Interviewer: The target is a DUF1902 domain-containing protein from Cyanophyceae: MIKSYSIEAFWDAESGVWVATSEDVPGLATEAETLDTLNNKLRQMIPELLILNGIVAEDYTGSIAIELTTHRQEIIEIVS

The starting binder is a nanobody: QLQLQESGPGLVKPSETLSLTCTVSGGSIDSSAVSWGWIRQPPGKGLEWIGHILRSGDTMYNPSLENRVTISVDTSKNQFSLKLSSVTAADTAVYYCARMAYDEGSNSAEIYRGQGTLVTVSS

In silico complex, binder last:
């Protein structure tokens, strides 16, 4: 059974980046201009943080899953 | 070689503000590839992330501390800082500054923290 970690990402329109945090991964706070780049960062950063926090043993050789939920609001003007 | 060094008073009185500085050497704090943060470890307990400041300037604080925490950057001194207001004995901990870097070219991440500094809250 693979342990799953929930990640939330919100679009910060003022900064032009996706911002990711997680209650399941303590210390996760990162940003990227695209979701593809964000996913790449998450794949590398999450294992490091889980090991640092002692949630996953340093010699763990199995898999983990991440569930990324994204939220973005857009205002669309209807013009004629 | 990159180094992070925490500095500040080791003893703080209750209700006062804990103030720490992290001095970065061997690299620029103004790098677009990194973010900076603070962690603490109370005696006999696990690590507790305090917060981060991202390249965008956004700050991300631990919700349990966010009303008492300020993290700021001084690029002219290559330093970033932590202020934690209204401290109590529960804030006694070893405090670490941390650097989180991601290199897109190698698709790799590195989390590095300083040696830590003990701050005791006591009368």
């Amino acid at each position: 059974m693979i342990k799953s970690y929930s990640i939330e990402a919100f679009w910060d329109a003022e900064s032009g980046v996706w911002v990711a945090t997680s209650e399941d991964v303590p210390g996760l706070a990162t940003e990227a201009e695209t979701l593809d780049t964000l996913n790449n960062k998450l794949r590398q950063m999450i294992p490091e943080l889980l090991i640092l926090n002692g949630i996953v043993a340093e010699d763990y050789t199995g898999s983990i899953a991440i569930e990324l939920t994204t939220h973005r609001q857009e205002i669309i003007e209807i013009v004629s | 070689q990159l180094q992070l060094q925490e500095s500040g008073p080791g003893l703080v009185k209750p209700s006062e503000t804990l103030s720490l500085t992290c001095t970065v050497s061997g690299g620029s704090i103004d790098s677009s590839a990194v973010s900076w943060g603070w962690i603490r470890q109370p005696p006999g307990k696990g690590l507790e992330w305090i917060g981060h400041i991202l390249r965008s300037g956004d700050t991300m604080y631990n919700p349990s501390l966010e009303n008492r925490v300020t993290i700021s950057v001084d690029t002219s001194k290559n330093q970033f800082s932590l202020k934690l207001s209204s401290v109590t004995a529960a804030d006694t901990a070893v405090y670490y500054c941390a650097r989180m870097a991601y290199d897109e070219g190698s698709n790799s991440a590195e989390i590095y923290r300083g040696q830590g500094t003990l701050v005791t809250v006591s009368s």

Where on the target does it sit?

Designer: On a surface made of strands, loops and a helical stretch. The structures and binding changes all come from computer prediction, not laboratory measurement. Residues are numbered sequentially along each chain, not by an antibody scheme.

Interviewer: Does histidine in place of Ser35, in CDR1, make the nanobody less effective at binding?

Designer: Yes, it is predicted to be less effective. Ser35 only grazes the target's Ala29. The mutant cannot be placed reliably on the target, so contacts don't explain the loss.

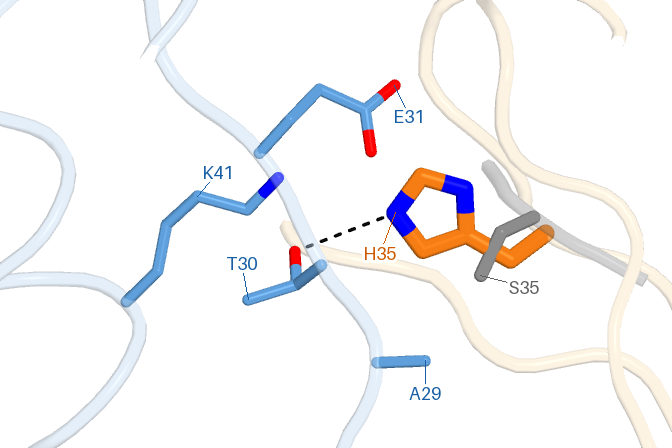
Histidine (orange) in place of binder Ser35 (gray), with target Ala29, Thr30, Glu31 and Lys41 in blue. Dashes in these pictures mark polar contacts in a single prediction; the text goes by what most predictions agree on, which may be fewer bonds.

Interviewer: With leucine in place of Ala109, in CDR3, would the complex be more or less stable?

Designer: Less stable, as modelled. Ala109 rests against the target's helical Gln44 and Met45. Leucine may be too large there, though the mutant's pose is uncertain.

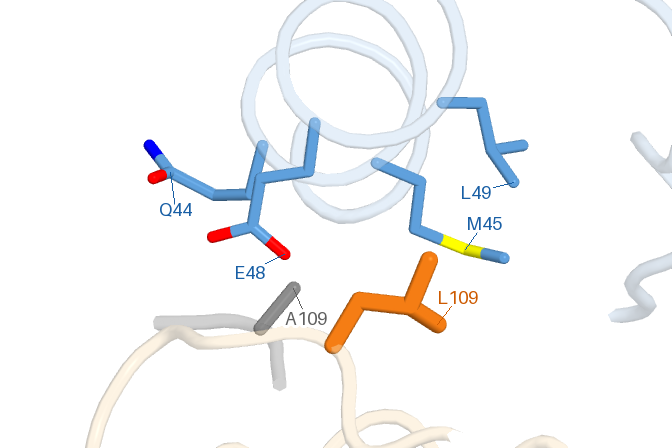
Leucine in place of binder Ala109, with target Gln44, Met45, Glu48 and Leu49.

Interviewer: Say whether leucine in place of Tyr102, also in CDR3, hurts or helps.

Designer: It hurts predicted binding. Tyr102 lies across the target's Asn40, Lys41 and Gln44. No dependable pose emerges for the mutant, but leucine plausibly covers that stretch less well than a broad ring.

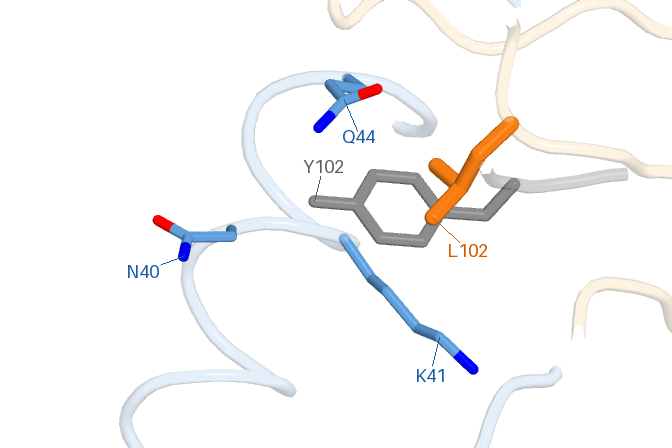
Leucine in place of binder Tyr102, with target Asn40, Lys41 and Gln44.

Interviewer: Tell me what aspartate in place of Val34, in CDR1, does to affinity.

Designer: It raises predicted affinity greatly, and this mutant becomes the baseline. Valine makes no lasting contact, whereas aspartate hydrogen-bonds to the target's Thr30, forms a salt bridge with Lys41, and sits against Lys41 and Met45. Binder Ser35 also gains a hydrogen bond to the backbone of target Ala29. A short acidic side chain seems to use polar partners that valine cannot.

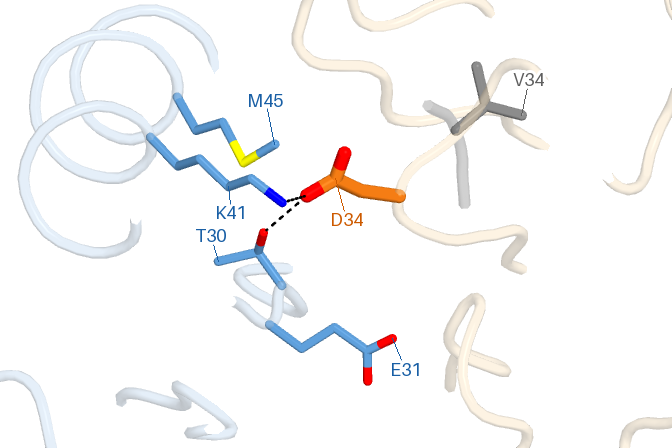
Aspartate in place of binder Val34, with target Thr30, Lys41 and Met45.

Interviewer: Take leucine in place of Asp34, threonine in place of Ser108 and valine in place of Ala109. This mutant and the baseline bind about equally: true or false?

Designer: False; it is predicted to bind far worse. Leu34 still touches the target's Lys41 and Met45, but the salt bridge and hydrogen bond vanish, as does binder Ser35's bond. In CDR3, Thr108 loses a faint contact with target Gln44, while Val109 keeps alanine's partners. The lost polar bonds are likely contributors, but the three mutations aren't separated here.

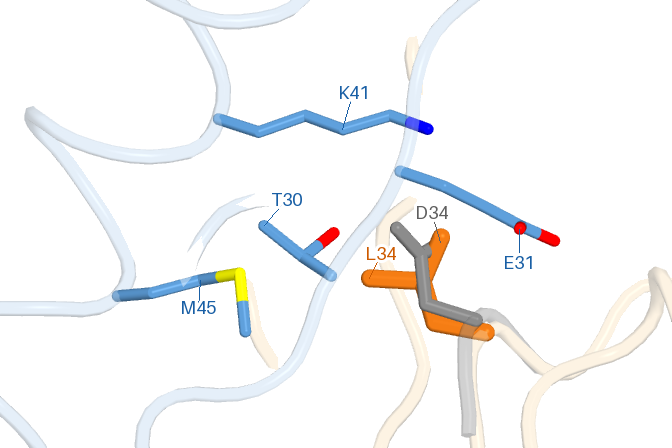
Leucine in place of binder Asp34, with target Thr30, Lys41 and Met45.

Interviewer: Do tyrosine in place of Ser35, tyrosine in place of Met60 and leucine in place of Ile111 make the binder less effective?

Designer: Yes, far less effective in the prediction. Tyr35 trades the hydrogen bond to target Ala29 for contact with Met45. In CDR2, Tyr60 keeps target Ala29 but loses Val19 and Thr21, and in CDR3, Leu111 shifts from target Glu48 and Leu49 to Leu52. Binder Asp34 loses packing too. No one mutation can be blamed from this alone.

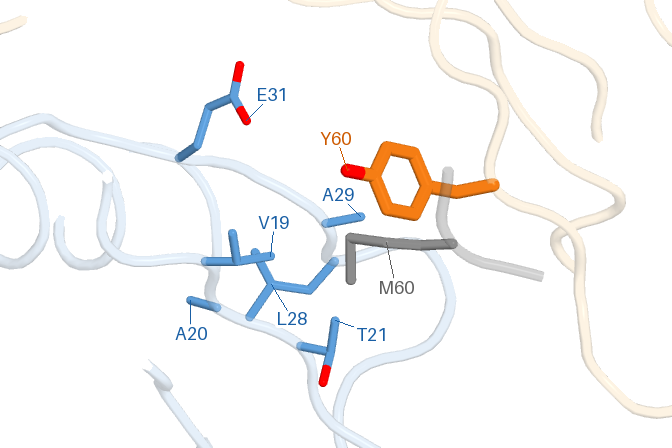
Tyrosine in place of binder Met60, with target Val19, Thr21 and Ala29.

Interviewer: With phenylalanine in place of Leu54, glycine in place of Glu104 and histidine in place of Ser108, would the complex be more or less stable?

Designer: Much less stable, by computation. Phe54, in CDR2, keeps leucine's target partners, Val19, Ala29, Thr30 and Glu31, and the two CDR3 mutations remove only marginal contacts. Packing shifts elsewhere, with binder Asp34 no longer resting on target Lys41 and Met45. That suggests a disturbed fit without identifying its source.

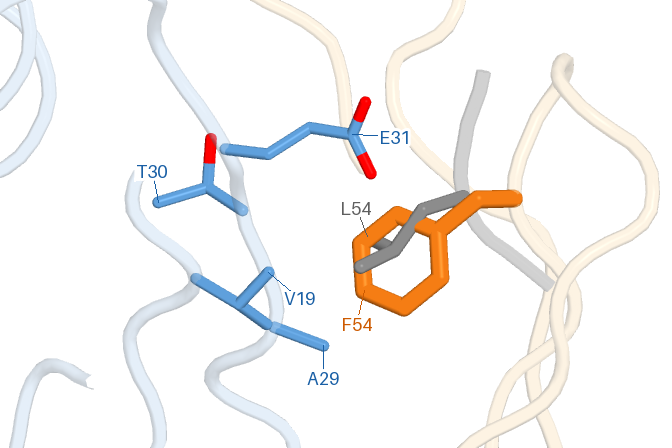
Phenylalanine in place of binder Leu54, with target Val19, Ala29, Thr30 and Glu31.

Interviewer: Say whether glutamine in place of Glu104 hurts or helps.

Designer: Neither, as predicted, so the baseline stays. Glu104 merely brushes the target's Thr37, and glutamine finds no steady partner. The charge here appears to matter little.

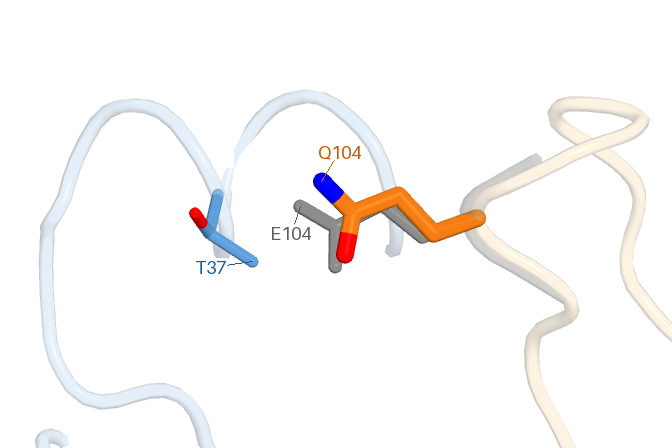
Glutamine in place of binder Glu104, with target Thr37.

Interviewer: Tell me what tyrosine in place of Met60 does to affinity by itself.

Designer: It lowers predicted affinity. Methionine lies over the target's Val19, Thr21 and Ala29. Tyrosine loses Thr21, while binder Ser35 loses its hydrogen bond and binder Leu54 its contact with target Val19. A flexible chain probably follows this surface better than a rigid ring.

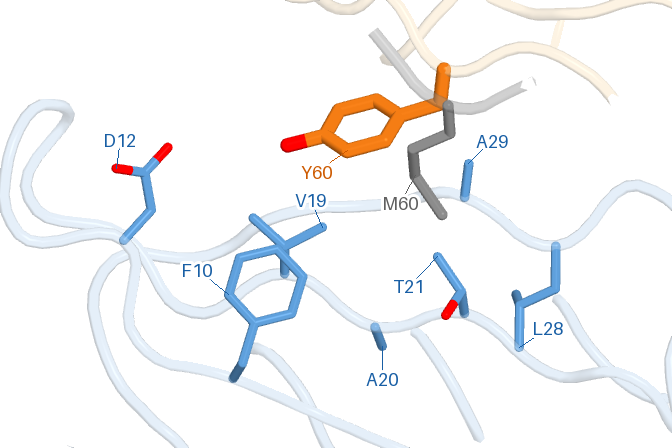
Tyrosine in place of binder Met60, with target Asp12, Val19, Thr21 and Ala29.

Interviewer: True or false: with only tyrosine in place of Ser35, the mutant binds about as well as the baseline?

Designer: False; computed binding is far worse. Tyrosine lies along the target's Ala29, Thr30 and Glu31, bonding to the backbone of Glu31 instead of Ala29. Meanwhile binder Asp34 loses its bond to target Thr30 and its packing against Lys41 and Met45. This ring seems to gain contacts at its neighbor's expense.

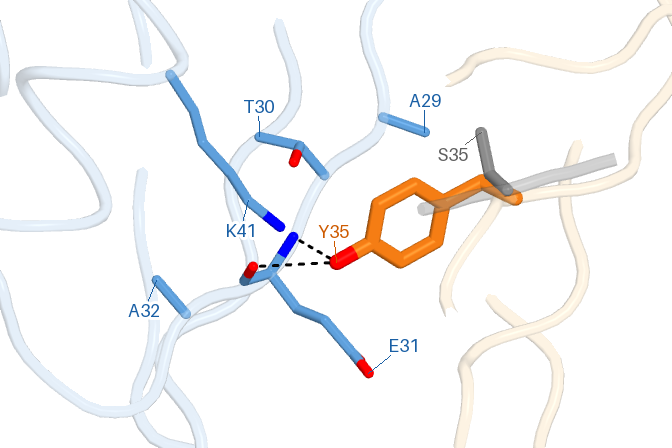
Tyrosine in place of binder Ser35, with target Ala29, Thr30, Glu31 and Lys41.

Interviewer: Does lysine in place of Arg55, in CDR2, make the binder less effective?

Designer: No, it is modelled as about equally effective, and arginine stays. Both are positively charged and only skim the target's Glu31, so little seems to depend on the choice.

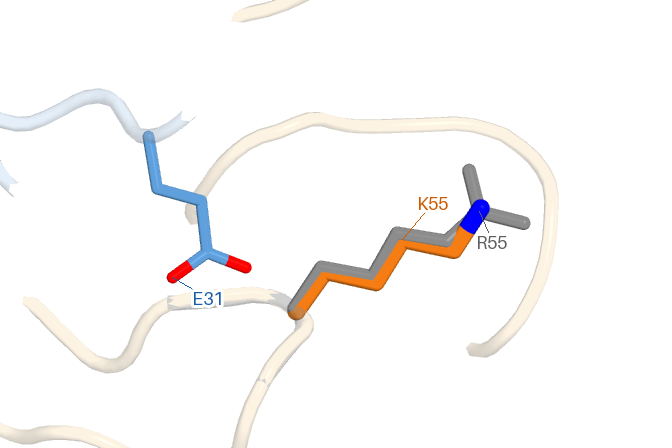
Lysine in place of binder Arg55, with target Glu31.

Interviewer: If leucine in place of Asp34 went in alone, would the complex be more or less stable?

Designer: Less stable, the prediction says. Here leucine holds no steady contact, giving up the target's Thr30, Lys41 and Met45. Since valine also trails aspartate, this position apparently needs polar pairing more than hydrophobic bulk.

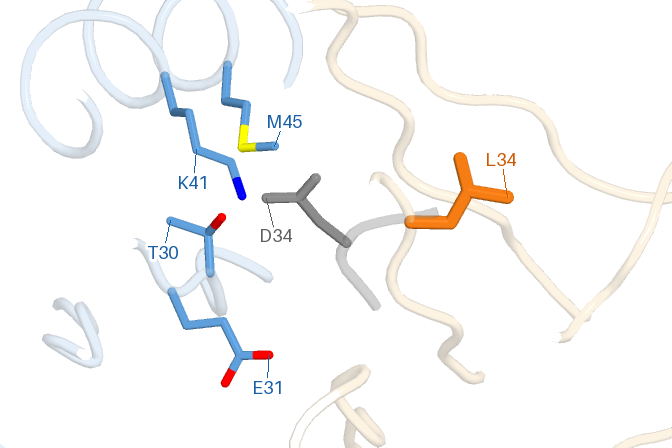
Leucine in place of binder Asp34, with target Thr30, Glu31, Lys41 and Met45.

Interviewer: Say whether arginine in place of Asp58, in CDR2, hurts or helps.

Designer: It helps predicted binding and joins Asp34 in the baseline. Asp58 sits near two other negative charges, the target's Asp12 and Glu31. Arginine forms salt bridges with both and leans on target Val19. Turning repulsion into attraction probably outweighs the contacts lost elsewhere, including binder Ser35's hydrogen bond.

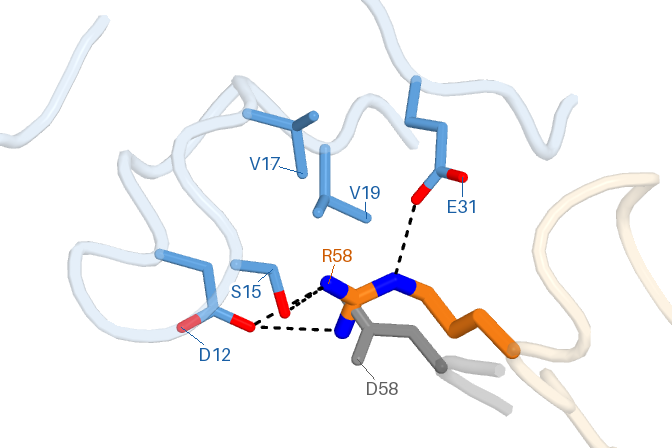
Arginine in place of binder Asp58, with target Asp12, Ser15, Val19 and Glu31.

Interviewer: Tell me what serine in place of Ile111 does to affinity.

Designer: It lowers expected affinity sharply. In this baseline, isoleucine nestles against the target's Glu48 and Leu52. Serine still touches Leu52 and adds hydrogen bonds to Glu48, but these apparently cannot replace a larger hydrophobic side chain. Binder Tyr102 also loses contact with target Met45.

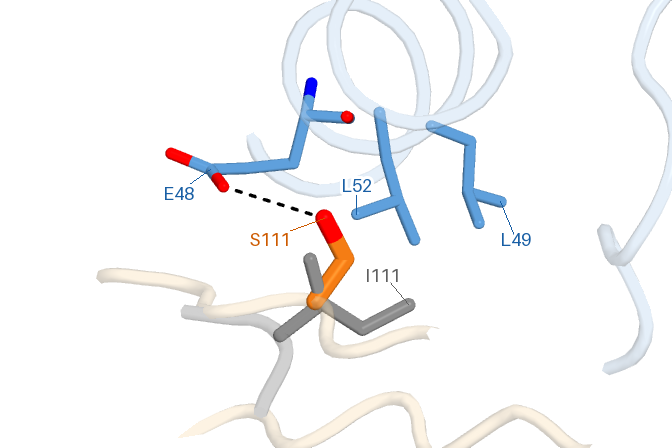
Serine in place of binder Ile111, with target Glu48, Leu49 and Leu52.

Interviewer: Claim: methionine in place of Leu54 leaves binding about equal to the baseline's. True or false?

Designer: False; predicted binding is far worse. Both side chains touch the target's Ala29, Thr30 and Glu31, so the contacts don't explain it. Leucine's branched shape may matter.

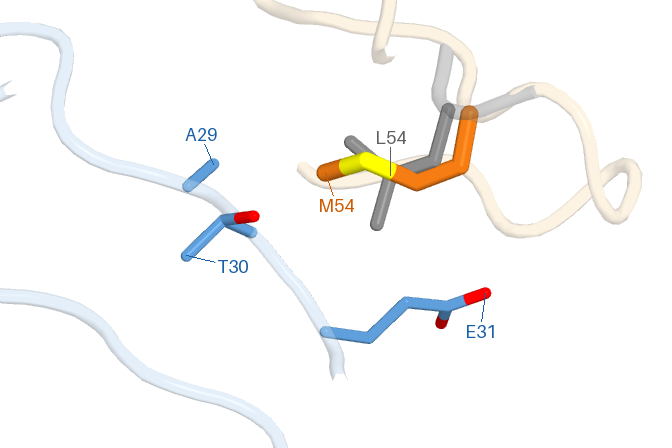
Methionine in place of binder Leu54, with target Ala29, Thr30 and Glu31.

Interviewer: Does aspartate in place of Tyr102 make the binder less effective?

Designer: Yes, far less, as modelled. Tyrosine covers the target's Lys41, Gln44 and Met45, while aspartate keeps no steady contact, even with the lysine. Alongside the leucine result, this suggests the large aromatic surface is what counts.

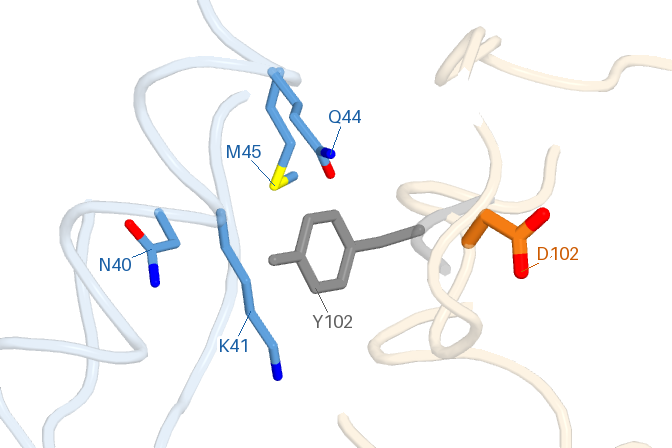
Aspartate in place of binder Tyr102, with target Asn40, Lys41, Gln44 and Met45.

Interviewer: With tryptophan in place of Ser35, aspartate in place of Asn107 and leucine in place of Ile111, would the complex be more or less stable?

Designer: More stable in the prediction, so all three enter the baseline. Trp35 hydrogen-bonds to the backbone of target Ala29, which serine only grazes at this stage. In CDR3, Asp107 trades packing against target Gln44 for glancing contacts with Asn40 and Gln44. Leu111 keeps target Glu48 and Leu52, adds Leu49, and bonds to Glu48 through its own backbone. None can be credited individually.

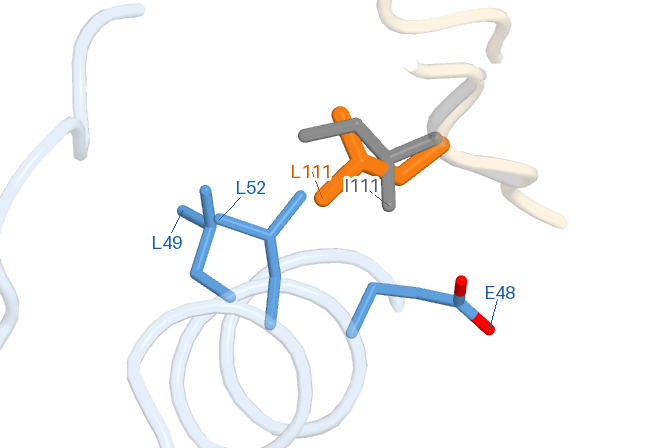
Leucine in place of binder Ile111, with target Glu48, Leu49 and Leu52.

Interviewer: Which design is best overall?

Designer: That one, carrying Asp34, Trp35, Arg58, Asp107 and Leu111. Its interface is modelled with confidence, and it is predicted to bind far better than the start: QLQLQESGPGLVKPSETLSLTCTVSGGSIDSSADWWGWIRQPPGKGLEWIGHILRSGRTMYNPSLENRVTISVDTSKNQFSLKLSSVTAADTAVYYCARMAYDEGSDSAELYRGQGTLVTVSS

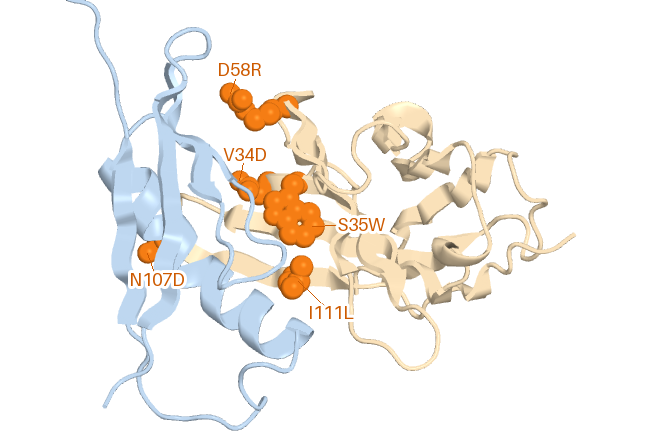
The whole final complex, with the target pale blue, the binder pale orange and side chains that differ from the start as orange spheres.

Interviewer: So what does this target want from a binder?

Designer: The predictions favor complementary charges: aspartate at binder position 34 for the target's Lys41 and Thr30, and arginine at 58 for its Asp12 and Glu31. Over the target's strands and adjoining loop, they favor binder Leu54 and Met60. Along its helical stretch, they favor an aromatic tyrosine at 102, a small alanine at 109, and hydrophobic isoleucine or leucine at 111. Binder Trp49 and His52 hydrogen-bond to target Asn53 and Gly27 respectively, though no mutant tests them, and positions 55 and 104 tolerate conservative changes.

On the binder, the predictions disfavor valine or leucine at 34, methionine at 54, aspartate at 58, tyrosine at 60, leucine or aspartate at 102, leucine at 109 and serine at 111. Histidine and tyrosine fare poorly at 35, yet tryptophan there belongs to the best combination, so size alone is a poor guide at that position.